# Shaping a minibinder against a plasmid stabilization protein

The target is a bacterial plasmid stabilization system protein. Its site comprises an N-terminal strand and the two helices that follow, with hydrophobic side chains lying among charged ones.

Target sequence: MKVEWSPLALDRVSDIARYIAKDNPGAAERWVNELFDSVERLADFPESGRVVPEAGVRRIREVIFGAYRVIYSVKDKVEILTVRRGSQLLDVSEIDDEQG

The starting design, a minibinder of 94 residues: GLAEFVDRALRRAERLLRRDLTPATKDAIRRDARALRRLFREAEESGGEPGAVERVRVALIDFIVFLKHVLVKGNDAESKLDVFARWMQGNLDQ

Predicted complex (target, then binder):
Amino acid sequence: MKVEWSPLALDRVSDIARYIAKDNPGAAERWVNELFDSVERLADFPESGRVVPEAGVRRIREVIFGAYRVIYSVKDKVEILTVRRGSQLLDVSEIDDEQG
Amino acid sequence: GLAEFVDRALRRAERLLRRDLTPATKDAIRRDARALRRLFREAEESGGEPGAVERVRVALIDFIVFLKHVLVKGNDAESKLDVFARWMQGNLDQ
Repeated sequence: MKVEWSPLALDRVSDIARYIAKDNPGAAERWVNELFDSVERLADFPESGRVVPEAGVRRIREVIFGAYRVIYSVKDKVEILTVRRGSQLLDVSEIDDEQG
Repeated sequence: GLAEFVDRALRRAERLLRRDLTPATKDAIRRDARALRRLFREAEESGGEPGAVERVRVALIDFIVFLKHVLVKGNDAESKLDVFARWMQGNLDQ
């Protein structure tokens, strides 16, 4: 199954990585590499993430990566919808996979 | 320092340009690499002015993310500049 990144998810990755890079550019680079490699495994195991209860639909799942939640949708492909801190409340607008 | 990371990112871009990628993907890599080189030169010429250094850091991280995306997705990867332009065009066509 293919893994695709939404524009929102890529923006969030860039924002998080820029924040890390203020103190440690090397750590930011490692974080980016590990995040992309980690989510690429969803191509083989698309249902390995936990269903997100507040999303209200079974196709919306999450995996944990460090302090972050990677929220994704499973349809004919895996789409990475957003990346956010585990302590943040989920905004339903971030997981509407009908958005372009 | 940032010079080491900028140099490493630019070398990675050169290696990716040798892969079987579409001209559009290669052009995006070249464009973003030129922008990073220009910002780094400006920061050097300013003697490390904090605003100029911050612009390098931002561009470097965006480039690293883009290059990693190309590494894992090939031609399906898209630079943030191209994503923004396409989004703006779509909204204008609505």

All structures and binding changes described here come from computation, and none has been measured. Each candidate is made from, and compared with, the best design so far, called the reference.

## Binder helix 3 and the target's helices

What happens when the starting design takes F5N, K68I and H69N together?

Prediction: The candidate is predicted to bind far more weakly. In the reference, binder Phe5 in helix 1 rests on target Pro25 and Gly26. In helix 3, binder Lys68 lies across target Val32, Asn33 and Phe36 and forms a salt bridge with Asp37, while binder His69 meets target Trp5, Leu10 and Phe36. Losing two rings and a charge plausibly weakens these contacts, but the candidate cannot be reliably placed on the target.

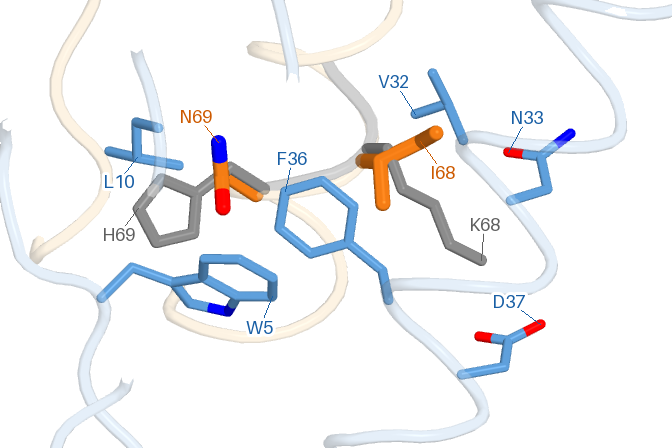
K68I and H69N are overlaid on the reference pose near target Trp5, Leu10, Phe36 and Asp37, with old side chains gray, new ones orange and target residues blue. Dashes in these pictures mark polar contacts in a single prediction; the text counts only contacts that most of the models share.

How do two tyrosines, R57Y and K68Y, fare?

Prediction: The pair is computed to be strongly unfavorable. Binder Arg57 ordinarily touches target Ala21. At binder position 68, a rigid, neutral ring cannot reproduce lysine's salt bridge to target Asp37. That is one possible cost, though no dependable pose shows what either tyrosine does.

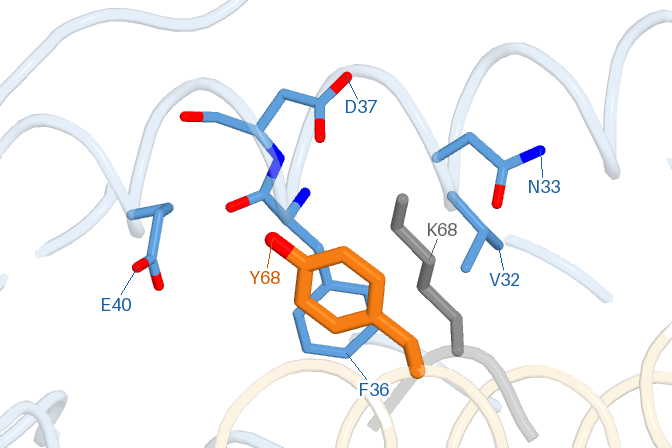
K68Y is shown with target Val32, Asn33, Phe36, Asp37 and Glu40.

What if R57Y comes with V58L instead?

Prediction: This too is predicted to be very harmful. Binder Val58 sits against target Arg18, next to binder Arg57 on target Ala21. A ring and a larger hydrocarbon may suit this partly charged patch poorly, but the new contacts are uncertain and neither substitution is tested alone.

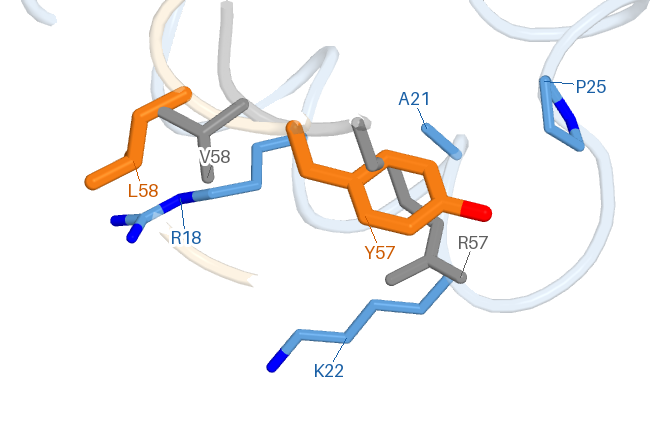
R57Y and V58L appear beside target Arg18, Ala21, Lys22 and Pro25.

What does I61D do on its own?

Prediction: Much weaker binding is predicted, with no trustworthy placement of the binder. Its Ile61 covers target Ala17, Arg18 and Ala21. Aspartate might seem a partner for the arginine, but the alanines offer only methyl groups, and burying a charge against them is probably costly.

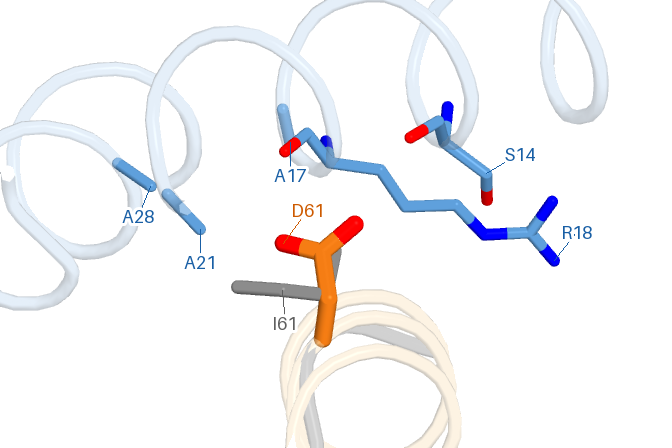
I61D is overlaid on the reference pose among target Ala17, Arg18 and Ala21.

And I61L, combined with F5A?

Prediction: The combination is computed to be highly unfavorable. Alanine removes the binder ring that covers target Pro25 and Gly26, while leucine changes the branching against target Ala17, Arg18 and Ala21. Lost surface or altered shape could be responsible, and the pose is too uncertain to say which.

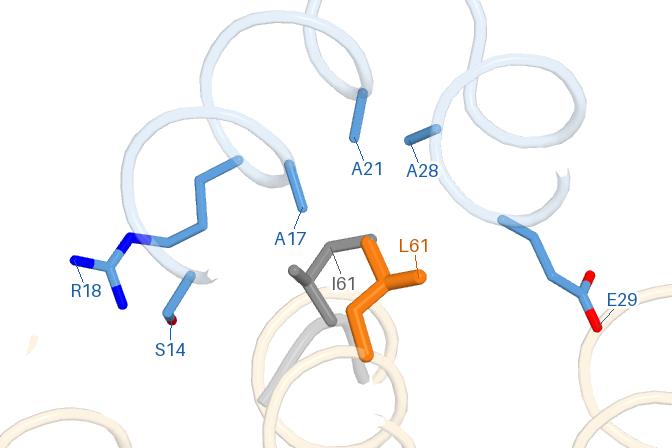
I61L is drawn with target Ala17, Arg18, Ala21 and Ala28.

What follows from V65L with K68M?

Prediction: The candidate is predicted to bind much more weakly, and its position on the target is unresolved. Binder Val65 nestles among target Val13, Val32 and Phe36, where leucine may be too long. Methionine resembles the stem of binder Lys68 but lacks the charge that pairs with target Asp37.

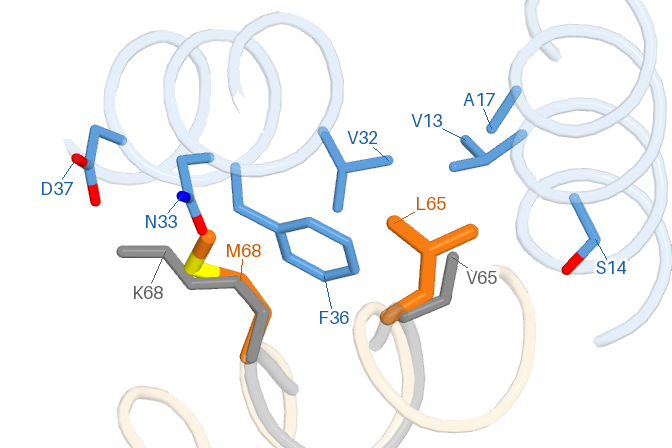
V65L and K68M are overlaid on the reference pose near target Val13, Val32, Phe36 and Asp37.

How does V65L behave alongside V72A?

Prediction: These substitutions are predicted to be very harmful, again leaving no reliable pose. Binder Val72 only grazes target Phe36, Asp37 and Glu40, so crowding at the more closely packed binder position 65 is the likelier explanation. The starting design remains the reference.

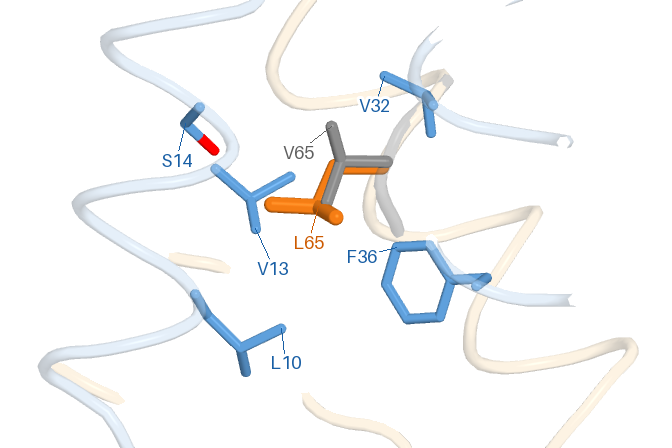
V65L is overlaid on the reference pose beside target Val13, Val32 and Phe36.

## Around target Arg18

What is the effect of V58N alone?

Prediction: The candidate is predicted to bind far more tightly and becomes the reference. Binder Asn58 lies against target Arg18, as valine did. Elsewhere, binder Leu2 gains contact with target Pro25, and binder Arg57 with target Lys22. A polar amide may be a better neighbor for arginine than a hydrocarbon is, but no new hydrogen bond appears, and the contacts hardly explain so large a gain.

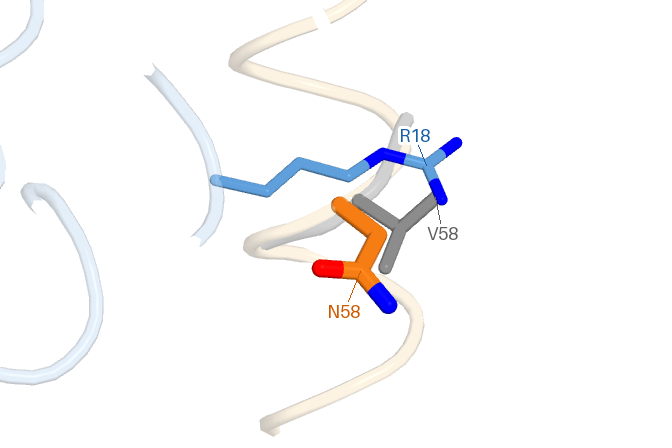
V58N is shown next to target Arg18.

What do L71E, W87R and L92V do together?

Prediction: They are computed to be favorable, and all three are carried forward. In binder helix 4, Trp87 has no lasting contact, whereas Arg87 forms salt bridges with target Asp11 and Asp15 and touches Ser14. These attractions seem to outweigh the like charge of nearby target Arg18. Binder positions 71 and 92 make no steady contact before or after, so Arg87 is the likeliest contributor, although it is not isolated.

Other contacts shift too. Binder Arg37 pairs with target Glu29, and binder Lys80 reaches target Glu4 and Ser6, while binder Leu2 and Phe5 leave the patch around target Pro25.

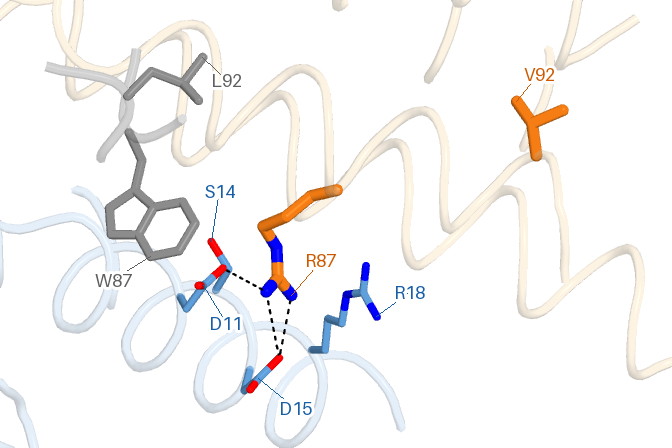
W87R and L92V are shown with target Asp11, Ser14, Asp15 and Arg18, with the old binder overlaid on the new pose.

What difference does one methylene make in D62E?

Prediction: The substitution is predicted to be very harmful. Binder Asp62 forms a salt bridge with target Arg18, and glutamate keeps it while adding a hydrogen bond to target Ser14. The contacts therefore do not explain the loss. The longer side chain may have to strain to fit.

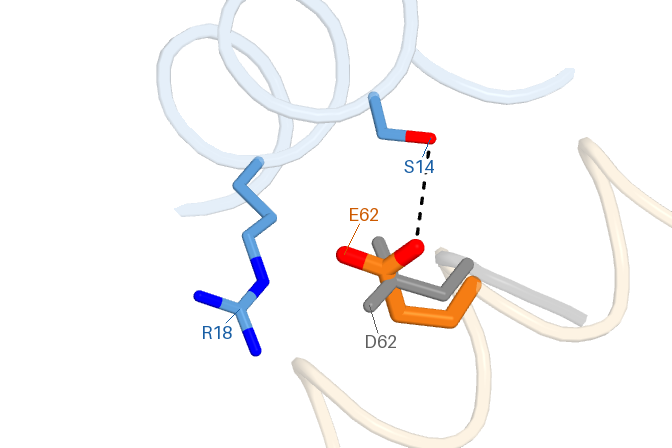
D62E appears with target Ser14 and Arg18.

## The target's strand and the Ala21 patch

What comes of exchanging lysines for arginines with K73R and K80R?

Prediction: Weaker binding is predicted. At binder position 73, either residue bonds to the backbone of target Val3 and pairs with Glu40, and arginine adds packing against Val3. At binder position 80, either pairs with target Glu4, bonds to the Trp5 backbone and lies along Ser6, Pro7 and Leu10. Arginine's broader tip may fit less comfortably, but the contacts reveal no clear cause.

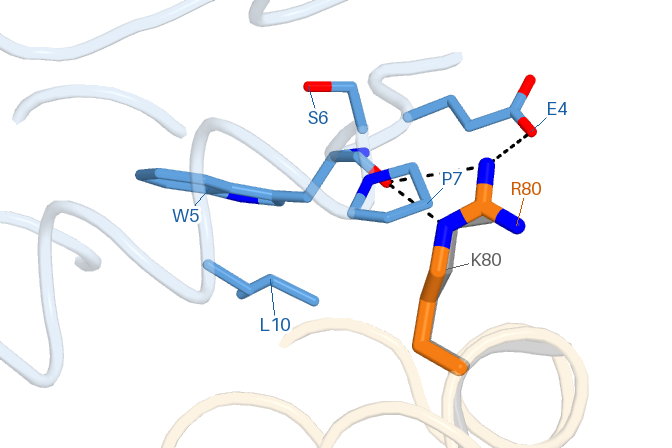
K80R is drawn beside target Glu4, Trp5, Ser6, Pro7 and Leu10.

How does the binder respond to R57Q with I61V?

Prediction: The pair is predicted to be helpful, and this candidate becomes the reference. Binder Gln57 gives up arginine's contact with target Lys22 but stays on Ala21 and hydrogen-bonds to its backbone. Binder Val61 keeps target Ala17 and Arg18 while releasing Ala21. Unlike the aspartate and leucine tried there, valine preserves isoleucine's branching close to the backbone, which may matter.

Binder Phe5 also returns to target Pro25 and Gly26, and binder Arg8 replaces Arg37 as a partner of target Glu29. Neither substitution can be given sole credit.

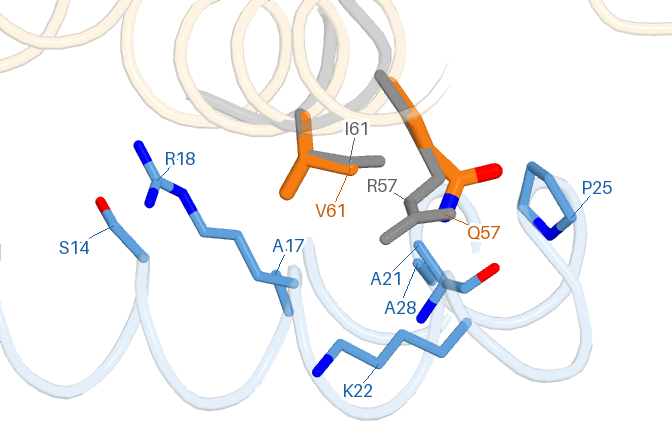
R57Q and I61V are shown with target Ala17, Arg18, Ala21 and Lys22.

What about Q57R, H69F and K80N together?

Prediction: The set is computed to be unfavorable. Binder Arg57 regains target Lys22 but loses the backbone bond to Ala21, and the shifts at binder Phe5, Arg8 and Arg37 are reversed. Binder Phe69 touches the same residues as histidine. Binder Asn80 keeps the bond to target Trp5 and contact with Leu10, but loses Glu4, Ser6 and Pro7. Lysine's reach and charge are plausibly missed, though the other substitutions may share the cost.

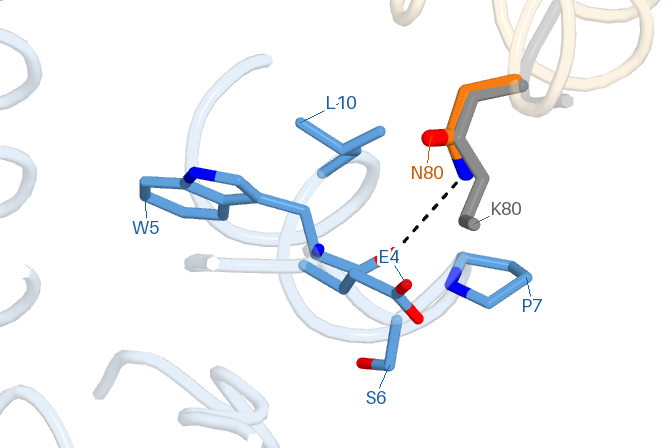
K80N appears near target Glu4, Trp5, Ser6, Pro7 and Leu10.

## Around the rim of the site

What does V72A do by itself?

Prediction: It is predicted to be harmless, with no gain, so the reference stands. Binder Val72 brushes target Phe36, Asp37 and Glu40, and alanine rests against Glu40. This tolerance points toward V65L as the trouble in the earlier pairing, although the reference has changed since then.

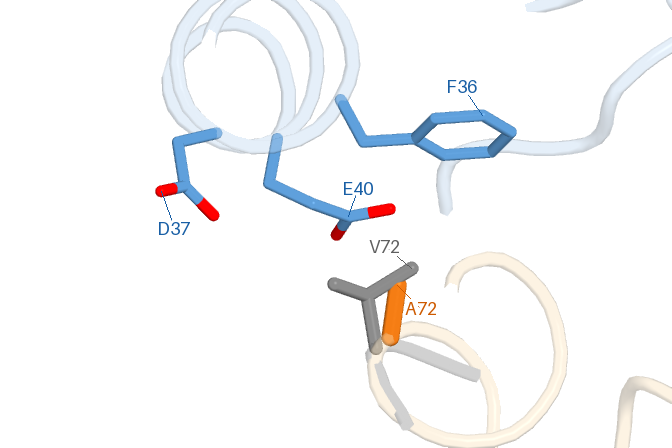
V72A is shown with target Phe36, Asp37 and Glu40.

What if N58D and D62S move a negative charge one turn along helix 3?

Prediction: Binding is predicted to stay about the same, and the pair is not kept. Binder Ser62 has no stable contact, but binder Asp58 takes over the salt bridge to target Arg18. Binder Gln57 also loses its hold on target Ala21. One salt bridge may be compensating for the other, suggesting that Arg18 accepts an aspartate from either position.

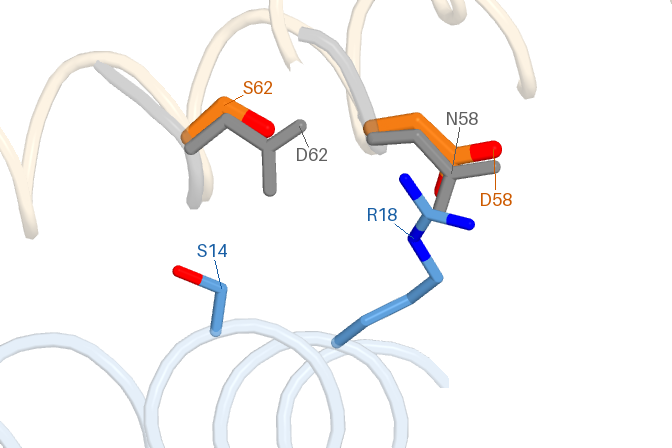
N58D and D62S are drawn with target Ser14 and Arg18.

How do Q57A, I64F and F84Y fare as a group?

Prediction: They are computed to be roughly neutral and are not adopted. Binder Ala57 loses target Ala21, while binder Phe64 adds target Asn33 to isoleucine's contacts with Glu29 and Val32. Binder Tyr84 meets target Leu10 as phenylalanine does, and binder Phe5 trades target Gly26 for Glu29. Each change may be minor, or gains and losses may cancel.

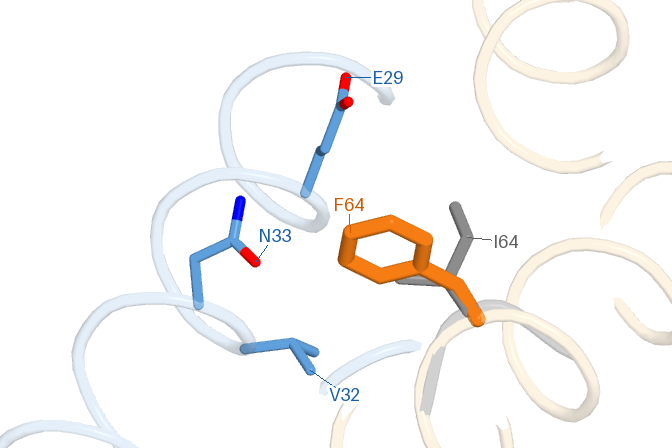
I64F appears beside target Glu29, Val32 and Asn33.

What happens when K73M removes a charge?

Prediction: The substitution is predicted to be harmless, and the reference is unchanged. Binder Lys73 bonds to the backbone of target Val3 and pairs with Glu40, whereas methionine simply leans on target Glu4. Polar contacts at an edge compete with water, which may explain why these appear to be worth little.

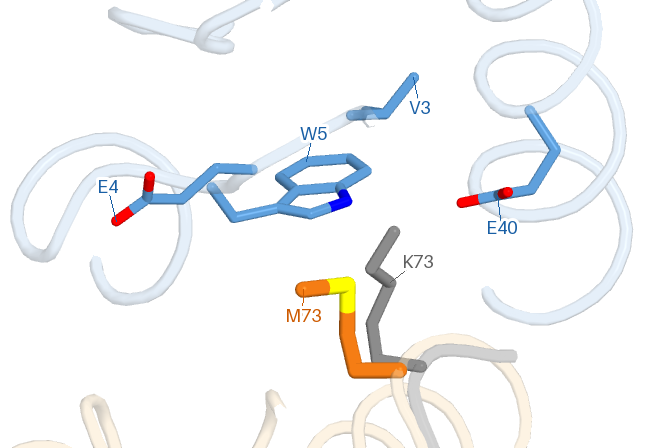
K73M is shown with target Val3, Glu4, Trp5 and Glu40.

And what of K73I with N91L?

Prediction: Little change in binding is predicted, and neither is carried forward. Binder Ile73 exchanges lysine's polar contacts for packing against target Trp5. In helix 4, binder Leu91 rests on target Arg18, to which asparagine makes a hydrogen bond. Nonpolar contact may roughly repay the lost polar interactions.

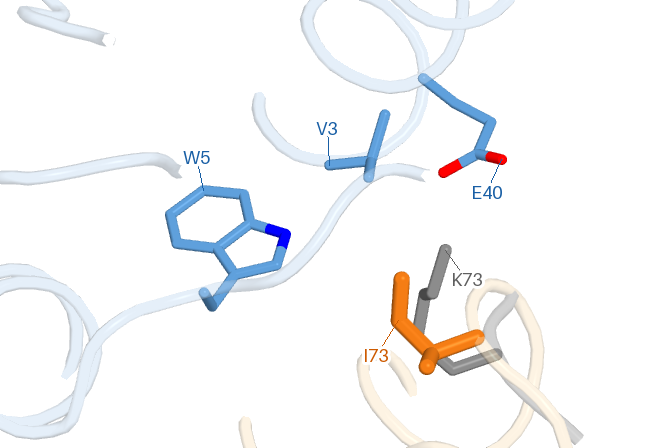
K73I is drawn near target Val3, Trp5 and Glu40.

## The whole interface

The best design overall carries R57Q, V58N, I61V, L71E, W87R and L92V. It is predicted to bind far more tightly than the starting design, and its interface is modelled with confidence.

Final sequence: GLAEFVDRALRRAERLLRRDLTPATKDAIRRDARALRRLFREAEESGGEPGAVERVQNALVDFIVFLKHVEVKGNDAESKLDVFARRMQGNVDQ

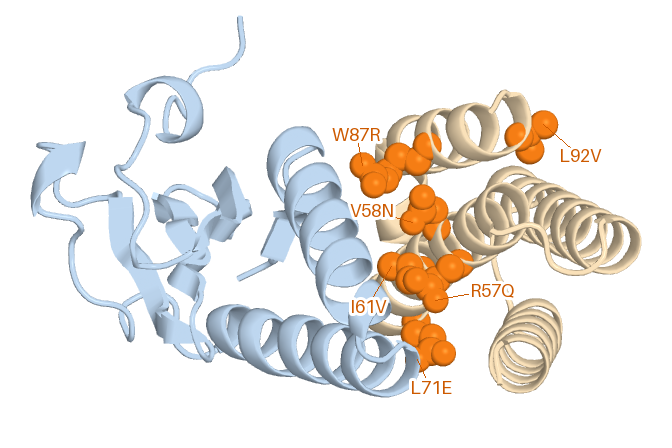
The final complex shows the target in pale blue and the binder in pale orange, with side chains that differ from the start as orange spheres.

Along binder helix 3, the predictions favor compact, branched hydrophobic residues: Val61 against target Ala17 and Arg18, and Val65 among target Val13, Val32 and Phe36. Binder Lys68 and His69 complete the packing around target Phe36, and binder Phe5 covers target Pro25, though these three are changed only in combinations.

Around this core, the predictions favor polar and complementary charged groups. Target Arg18 is best served by a small polar residue at binder position 58, the clearest single gain, with an aspartate at 62 or at 58 itself. In helix 4, the favored design offers Arg87 to target Asp11 and Asp15, and Lys80 to target Glu4 and the Trp5 backbone. Binder positions 72 and 73 tolerate change, as 64, 84 and 91 appear to in combination.

The predictions argue most directly against aspartate at binder position 61 and glutamate at 62. With less certainty, since the substitutions come in groups, they also discourage tyrosine at 57, leucine at 58, 61 or 65, and replacing the lysines at 68 and 80.